Engineer: The target is a TfoX/Sxy family protein from Chloroflexota: MAWEKPSQELIDALEAVTPPPPVERRKMFGMPACFVNGYMFAGVFGHTIMLRLPEAEREKLLRNGGEPFAPMGRTMREYVCPPPSLVADRAKLRPWIKKAQAYAESLPPKQPKPRKGVAASRKPPRP

The starting minibinder is: MSEKEFLFWKRFIEDGMEELNEGYLSRSDMKDLLEILAYMYARGNSKIKYMAALLYRKIKKELQ

This is the structural model for those sequences.
């Protein structure tokens, strides 16, 4: 799938269903995305949302009108795009966001590499 | 390639490089990205080819 600029409505829809901390919001591919445990589990891409889910849950969505997440036509195998009817309905989307979060939390913890500016945090601040 | 497509592909590779350097890409993501980057290399203009090749090489090194 080729990327196109998402509508503000789609961006707002992801925001509305984004869970609270410890979920972190980051940009991925220039678009809003949700991370937990060091893993991306949800994000906006083009005209839709992608979710990282276990295989059984991905297959459920695919059977019900979802599509593989395939930027530039190449599948990223752990992800799926829900059907448009789910993406358009925040109440129905929210349980799937929760499943994606739980899946990412169940994976072995990933430790992100130190961020730039880490040197400033090595010392306690002194007024 | 359209200007919009170029800007998106450029952003995609730049963000991929940042996520790799920060440790946010799983090994599965890295393997899938190699195929995406090969596609982008084949289809991109000279700037995209250069950027895709750089990220491709860094991912290959990380997966060793």
């Amino acid at each position: 799938m080729a990327w196109e600029k998402p509508s503000q409505e789609l961006i707002d829809a992801l925001e509305a269903v984004t869970p609270p901390p410890p979920v972190e919001r980051r940009k991925m591919f220039g678009m809003p995305a949700c991370f937990v445990n060091g893993y991306m589990f949800a994000g906006v891409f083009g005209h839709t949302i992608m979710l990282r889910l276990p295989e059984a849950e991905r297959e459920k969505l695919l059977r019900n009108g979802g599509e593989p997440f395939a930027p530039m036509g190449r599948t990223m195998r752990e992800y799926v795009c829900p059907p448009p009817s789910l993406v358009a309905d925040r109440a129905k989307l929210r349980p799937w966001i929760k499943k994606a979060q739980a899946y990412a939390e169940s994976l072995p913890p990933k430790q992100p590499k130190p961020r730039k500016g880490v040197a400033a945090s090595r010392k306690p601040p002194r007024p | 390639m359209s200007e919009k497509e170029f800007l998106f592909w450029k952003r995609f590779i730049e963000d991929g490089m940042e996520e790799l350097n920060e440790g946010y890409l799983s090994r599965s993501d890295m393997k899938d990205l190699l195929e995406i980057l090969a596609y982008m290399y084949a289809r991109g203009n000279s700037k995209i080819k250069y950027m895709a090749a750089l990220l491709y090489r860094k991912i290959k090194k990380e997966l060793q």

Analyst: Every structure and effect on binding here is a computed prediction, not a measurement.

Engineer: What does E35D do in the binder's second helix?

Analyst: Glu35 only grazes target Arg74. The calculation favors the replacement, making it the baseline. Asp35 rests against that arginine and forms a salt bridge, so the shorter acid probably places its charge better.

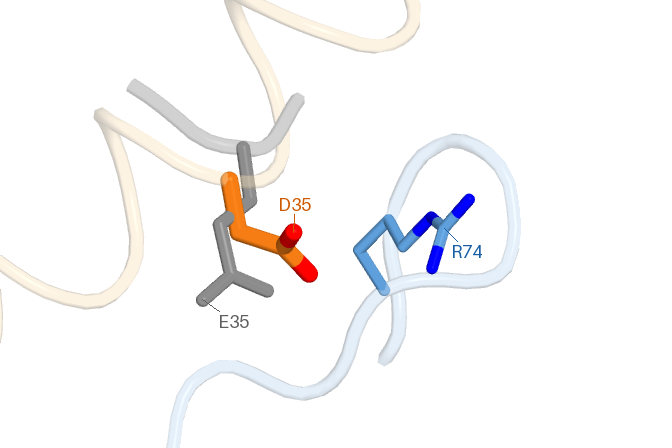
E35D beside target Arg74, with the old side chain gray, the new one orange and target residues blue. Here and below, any dashes link polar atoms that lie close in one sampled model; a bond that most other predictions lack is treated as absent in the text.

Engineer: And F8E/E19S/D35G?

Analyst: Phe8, in the first helix, lies against target Trp3, Phe45 and Met72. Glu19 pairs with target Arg26 and touches Met28, while Asp35 holds Arg74. This round is disfavored. Glu8 keeps only Trp3 and both salt bridges vanish; any of these losses could be responsible.

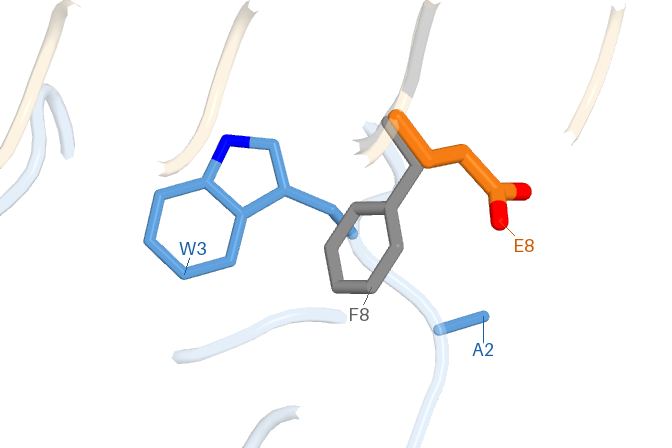
F8E near target Ala2 and Trp3, with the old binder laid onto the new pose.

Engineer: What about F8V alone?

Analyst: It removes the ring touching target Trp3, Phe45 and Met72, and the calculation disfavors it. Val8 reaches only Trp3, suggesting that a small hydrophobic residue cannot span this patch.

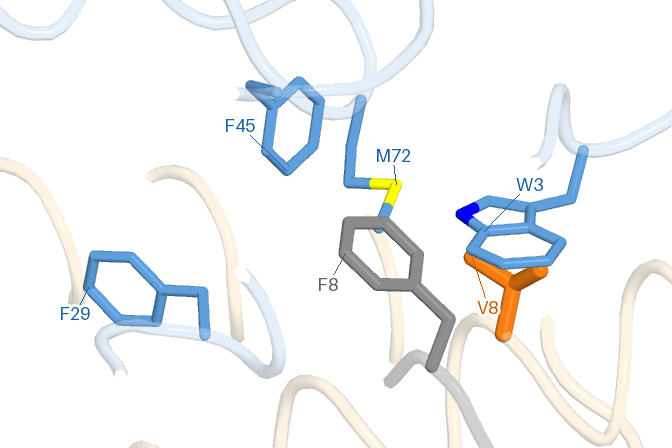
F8V with target Trp3, Phe29, Phe45 and Met72.

Engineer: How does D15Y/L33I/D35Y fare?

Analyst: Asp15 touches target Met28 and hydrogen-bonds to the Phe29 backbone. Leu33 meets target Met76, and Asp35 pairs with Arg74. The combination is strongly disfavored, with no reliable placement of the binder. The tyrosines may crowd these polar contacts, but no replacement can be singled out.

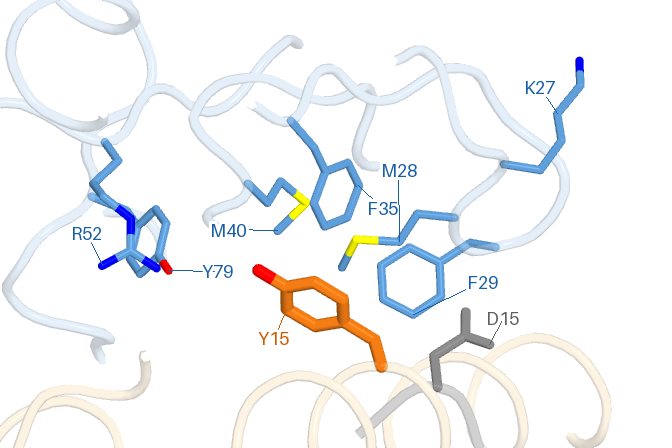
D15Y with nearby target residues, including Lys27, Met28 and Phe29.

Engineer: Take F8K/G23Q/Y39I next.

Analyst: Phe8 covers the patch around target Trp3. Gly23, in the loop after the first helix, makes a backbone hydrogen bond to target Lys110, and binder Tyr39 leans on target Met72. The calculation comes out heavily against the set. The binding arrangement is too uncertain to read, though lysine seems ill suited to that hydrophobic patch.

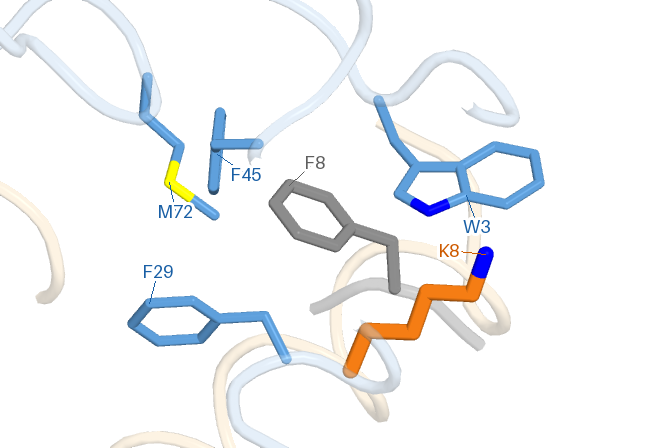
F8K with target Trp3, Phe29, Phe45 and Met72, the variant laid onto the earlier pose.

Engineer: What happens with D15S/S26D/Y39H?

Analyst: Asp15 contacts target Met28 and the Phe29 backbone. The loop's Ser26 just brushes target Arg52 and Lys110, while binder Tyr39 touches target Met72. This set is strongly favored and becomes the baseline.

Ser15 hydrogen-bonds to the backbone of target Phe29 and Gly30. Asp26 forms a salt bridge with target Arg52 and lies against target Tyr39, and His39 meets target Arg74. The binder shifts, and Phe8 trades target Met72 for Glu4 and Met31. The new charge pair and a snug serine plausibly help, but their shares cannot be separated.

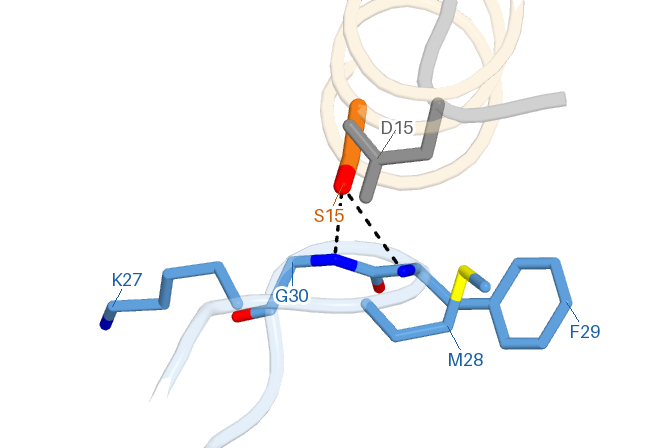
D15S with target Lys27, Met28, Phe29 and Gly30.

Engineer: How about F8M?

Analyst: Phe8 now touches target Trp3, Glu4, Met31 and Phe45. Methionine is sharply disfavored. It retains only Trp3, which binder Lys4, Glu5 and Trp9 all lose. The rigid ring probably helps seat this whole end of the helix.

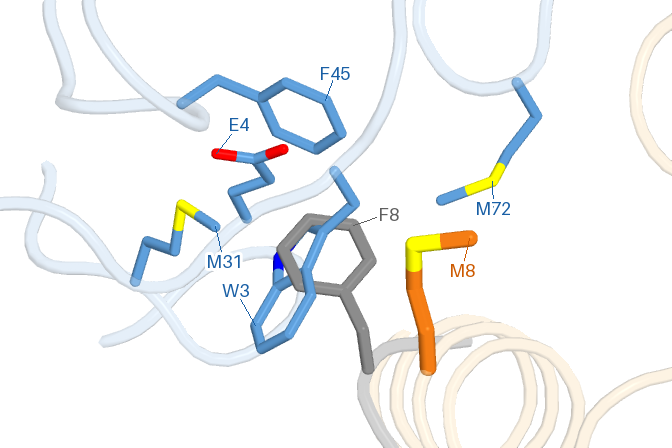
F8M with target Trp3, Glu4, Met31, Phe45 and Met72.

Engineer: And F8A/E19T/D32Y?

Analyst: Phe8 fills that same patch, and Glu19 touches target Met28. Asp32, in the second helix, meets target Met76 and grips Arg77 through a salt bridge and a backbone hydrogen bond. The calculation disfavors the trio by a wide margin.

The binder moves, and Ala8 scarcely reaches Trp3. Thr19 hydrogen-bonds to the target's Phe29 backbone, and Tyr32 to that of Arg77 and Glu78. These bonds apparently cannot offset losing the ring and the salt bridge.

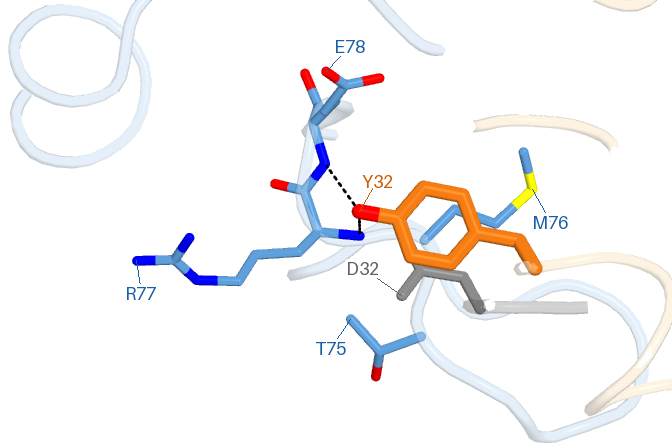
D32Y with target Thr75, Met76, Arg77 and Glu78.

Engineer: What does D29E do?

Analyst: Asp29, early in the second helix, sits against target Met76 and Tyr79, hydrogen-bonding to the latter. The longer acid is strongly disfavored. Yet Glu29 keeps those contacts and adds a salt bridge with target Arg52, while the backbone bond to target Lys110 passes from Gly23 to Tyr24. The contacts leave this result unexplained.

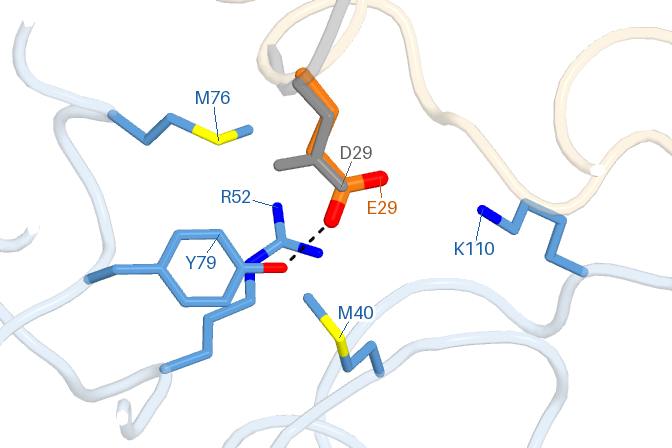
D29E with target Met40, Arg52, Met76, Tyr79 and Lys110.

Engineer: Consider F8E/F12L/D32K.

Analyst: Phe8 covers the patch at target Trp3. One turn along, Phe12 touches target Phe29, Phe45 and Pro71, while Asp32 pairs with Arg77. This round is heavily disfavored. The binder sits differently, and none of the new residues keeps a stable target contact. Removing two rings and putting a positive charge where an arginine's partner was could each contribute.

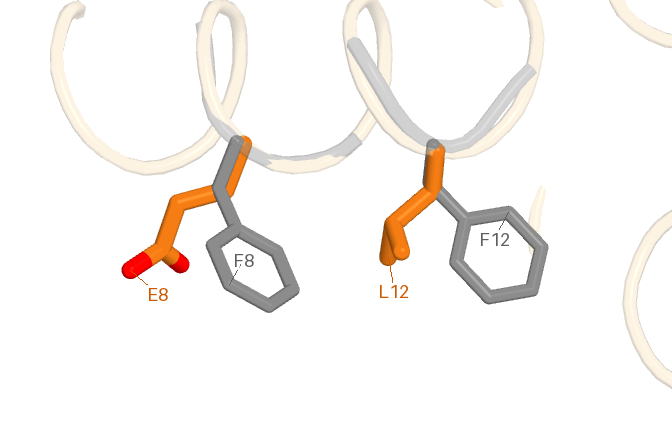
F8E/F12L with the old binder laid onto the new pose and no target residue close enough to draw.

Engineer: What about G16S?

Analyst: Gly16, in the first helix, has no consistent target contact. Serine is favored by the calculation and joins the baseline. It only skims target Met28 and Phe29, so contacts explain little; replacing flexible glycine may steady the helix.

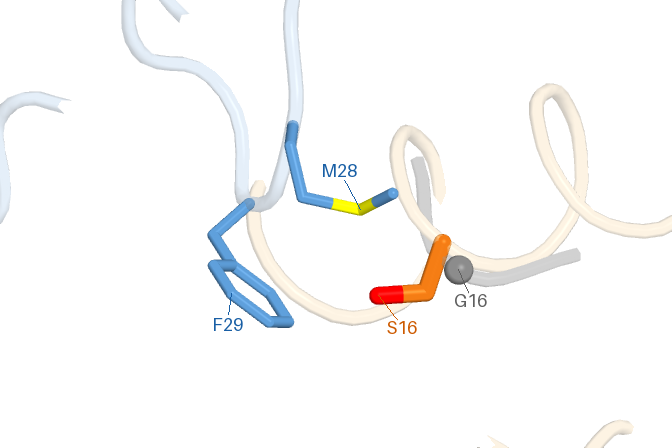
G16S with target Met28 and Phe29.

Engineer: And S2N/G23D/L33A?

Analyst: Ser2 grazes target Trp3, Gly23 bonds through its backbone to Lys110, and Leu33 brushes target Phe29. The calculation strongly disfavors this set and finds no trustworthy arrangement. The loop may need glycine's flexibility, or Leu33 may support the fold; neither replacement is tested alone.

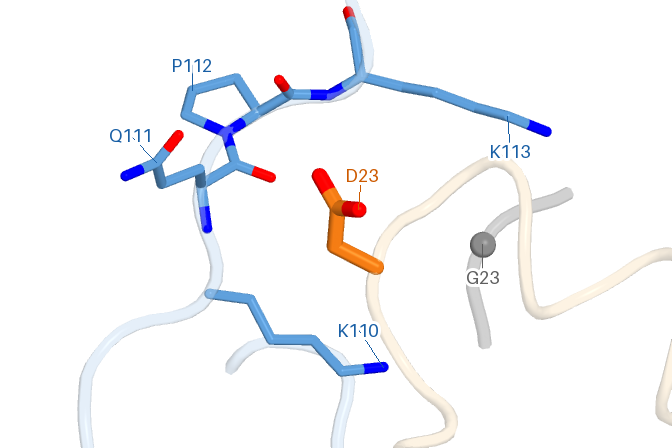
G23D with target Lys110, Gln111, Pro112 and Lys113, the variant laid onto the earlier pose.

Engineer: How does E19H fare?

Analyst: In this baseline, Glu19 forms a salt bridge with target Arg26 and touches Met28. Histidine is disfavored, and by a lot. It contacts target Met28 and Phe35 but gives up the bridge, and Ser15 loses its bond to target Gly30. Negative charge probably matters here.

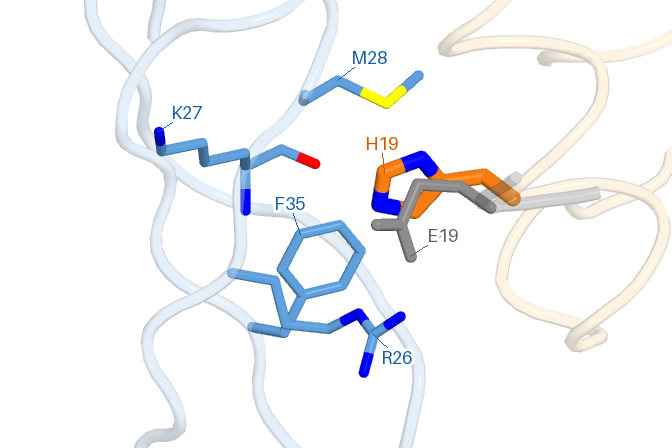
E19H with target Arg26, Lys27, Met28 and Phe35.

Engineer: What about R11L?

Analyst: Arg11, in the first helix, rests on target Gly30. The calculation disfavors leucine. It keeps that contact, but Trp9 loses target Phe45 and Pro71, and Phe8 loses Glu4. The cost may come indirectly, through how the helix sits.

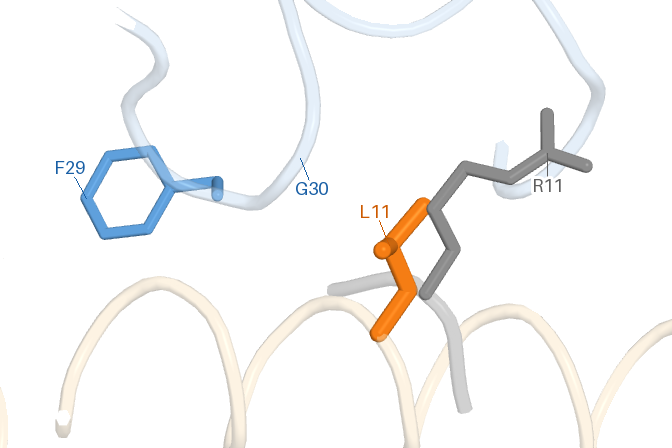
R11L with target Phe29 and Gly30.

Engineer: And F12M?

Analyst: Phe12 nestles against target Phe29, Phe45 and Pro71. This replacement is disfavored. Met12 keeps both phenylalanines and swaps Pro71 for Met72, while Trp9 loses target Trp3 and Phe45. A flat ring likely supports the aromatic cluster better than a flexible chain.

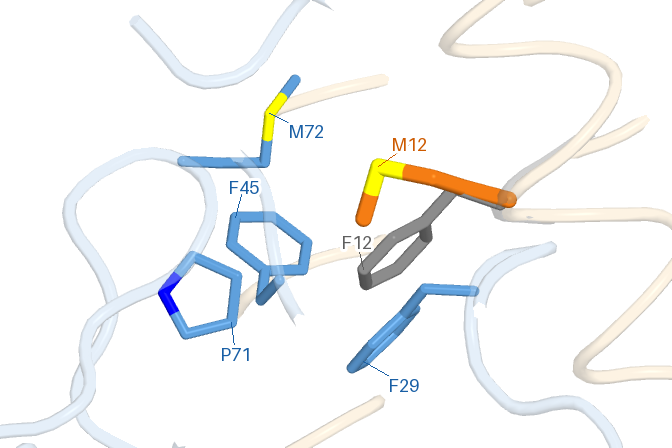
F12M with target Phe29, Phe45, Pro71 and Met72.

Engineer: What does F8V do on this baseline?

Analyst: Here Phe8 spans target Trp3, Glu4, Met31 and Phe45. Valine is strongly disfavored. It reaches only Trp3, and Trp9 loses target Trp3, Phe45 and Pro71, again suggesting that the ring helps position its neighbors.

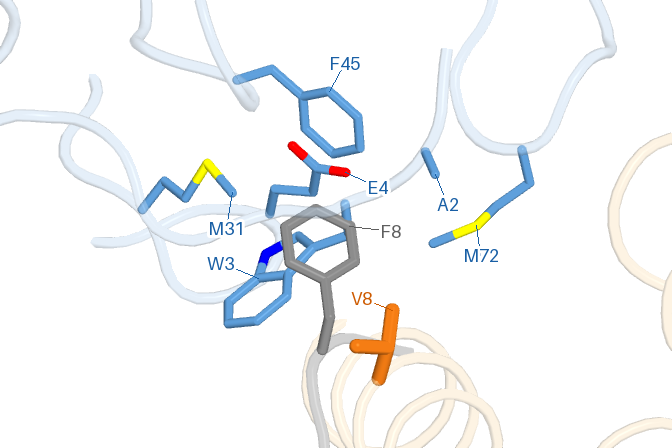
F8V with target Ala2, Trp3, Glu4, Met31, Phe45 and Met72.

Engineer: Which design comes out best?

Analyst: The one carrying D15S/G16S/S26D/E35D/Y39H, strongly favored over the start and with a confidently predicted interface: MSEKEFLFWKRFIESSMEELNEGYLDRSDMKDLLDILAHMYARGNSKIKYMAALLYRKIKKELQ

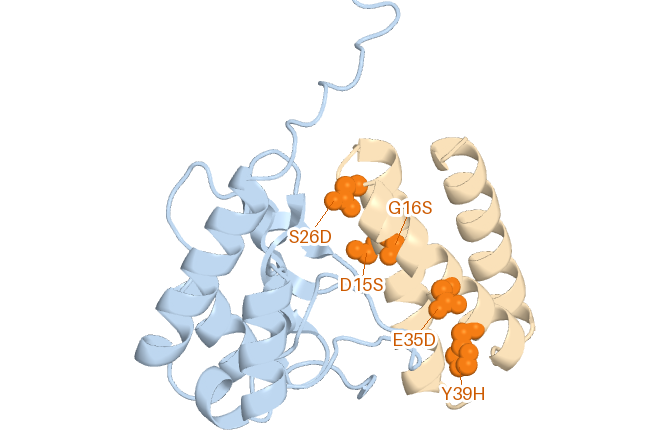
The final complex, with the target pale blue, the binder pale orange and side chains that differ from the start as orange spheres.

Engineer: So what does this target want from a binder?

Analyst: The predictions favor aromatic rings at binder positions 8 and 12, flanking Trp9, against the target's Trp3, Phe29, Met31 and Phe45. They favor serines at 15 and 16 beside the target's Met28 to Gly30 stretch. Acids meet the target's arginines: Glu19 with Arg26, Asp26 with Arg52, Asp32 with Arg77 and Asp35 with Arg74. Length counts too, with aspartate preferred to glutamate at 29 and 35.

Support for Ser15, Asp26, Asp32 and His39, and for keeping Gly23, comes only from combined replacements. The predictions argue against giving up either phenylalanine, even for another hydrophobic residue, and against histidine at 19 or leucine for Arg11.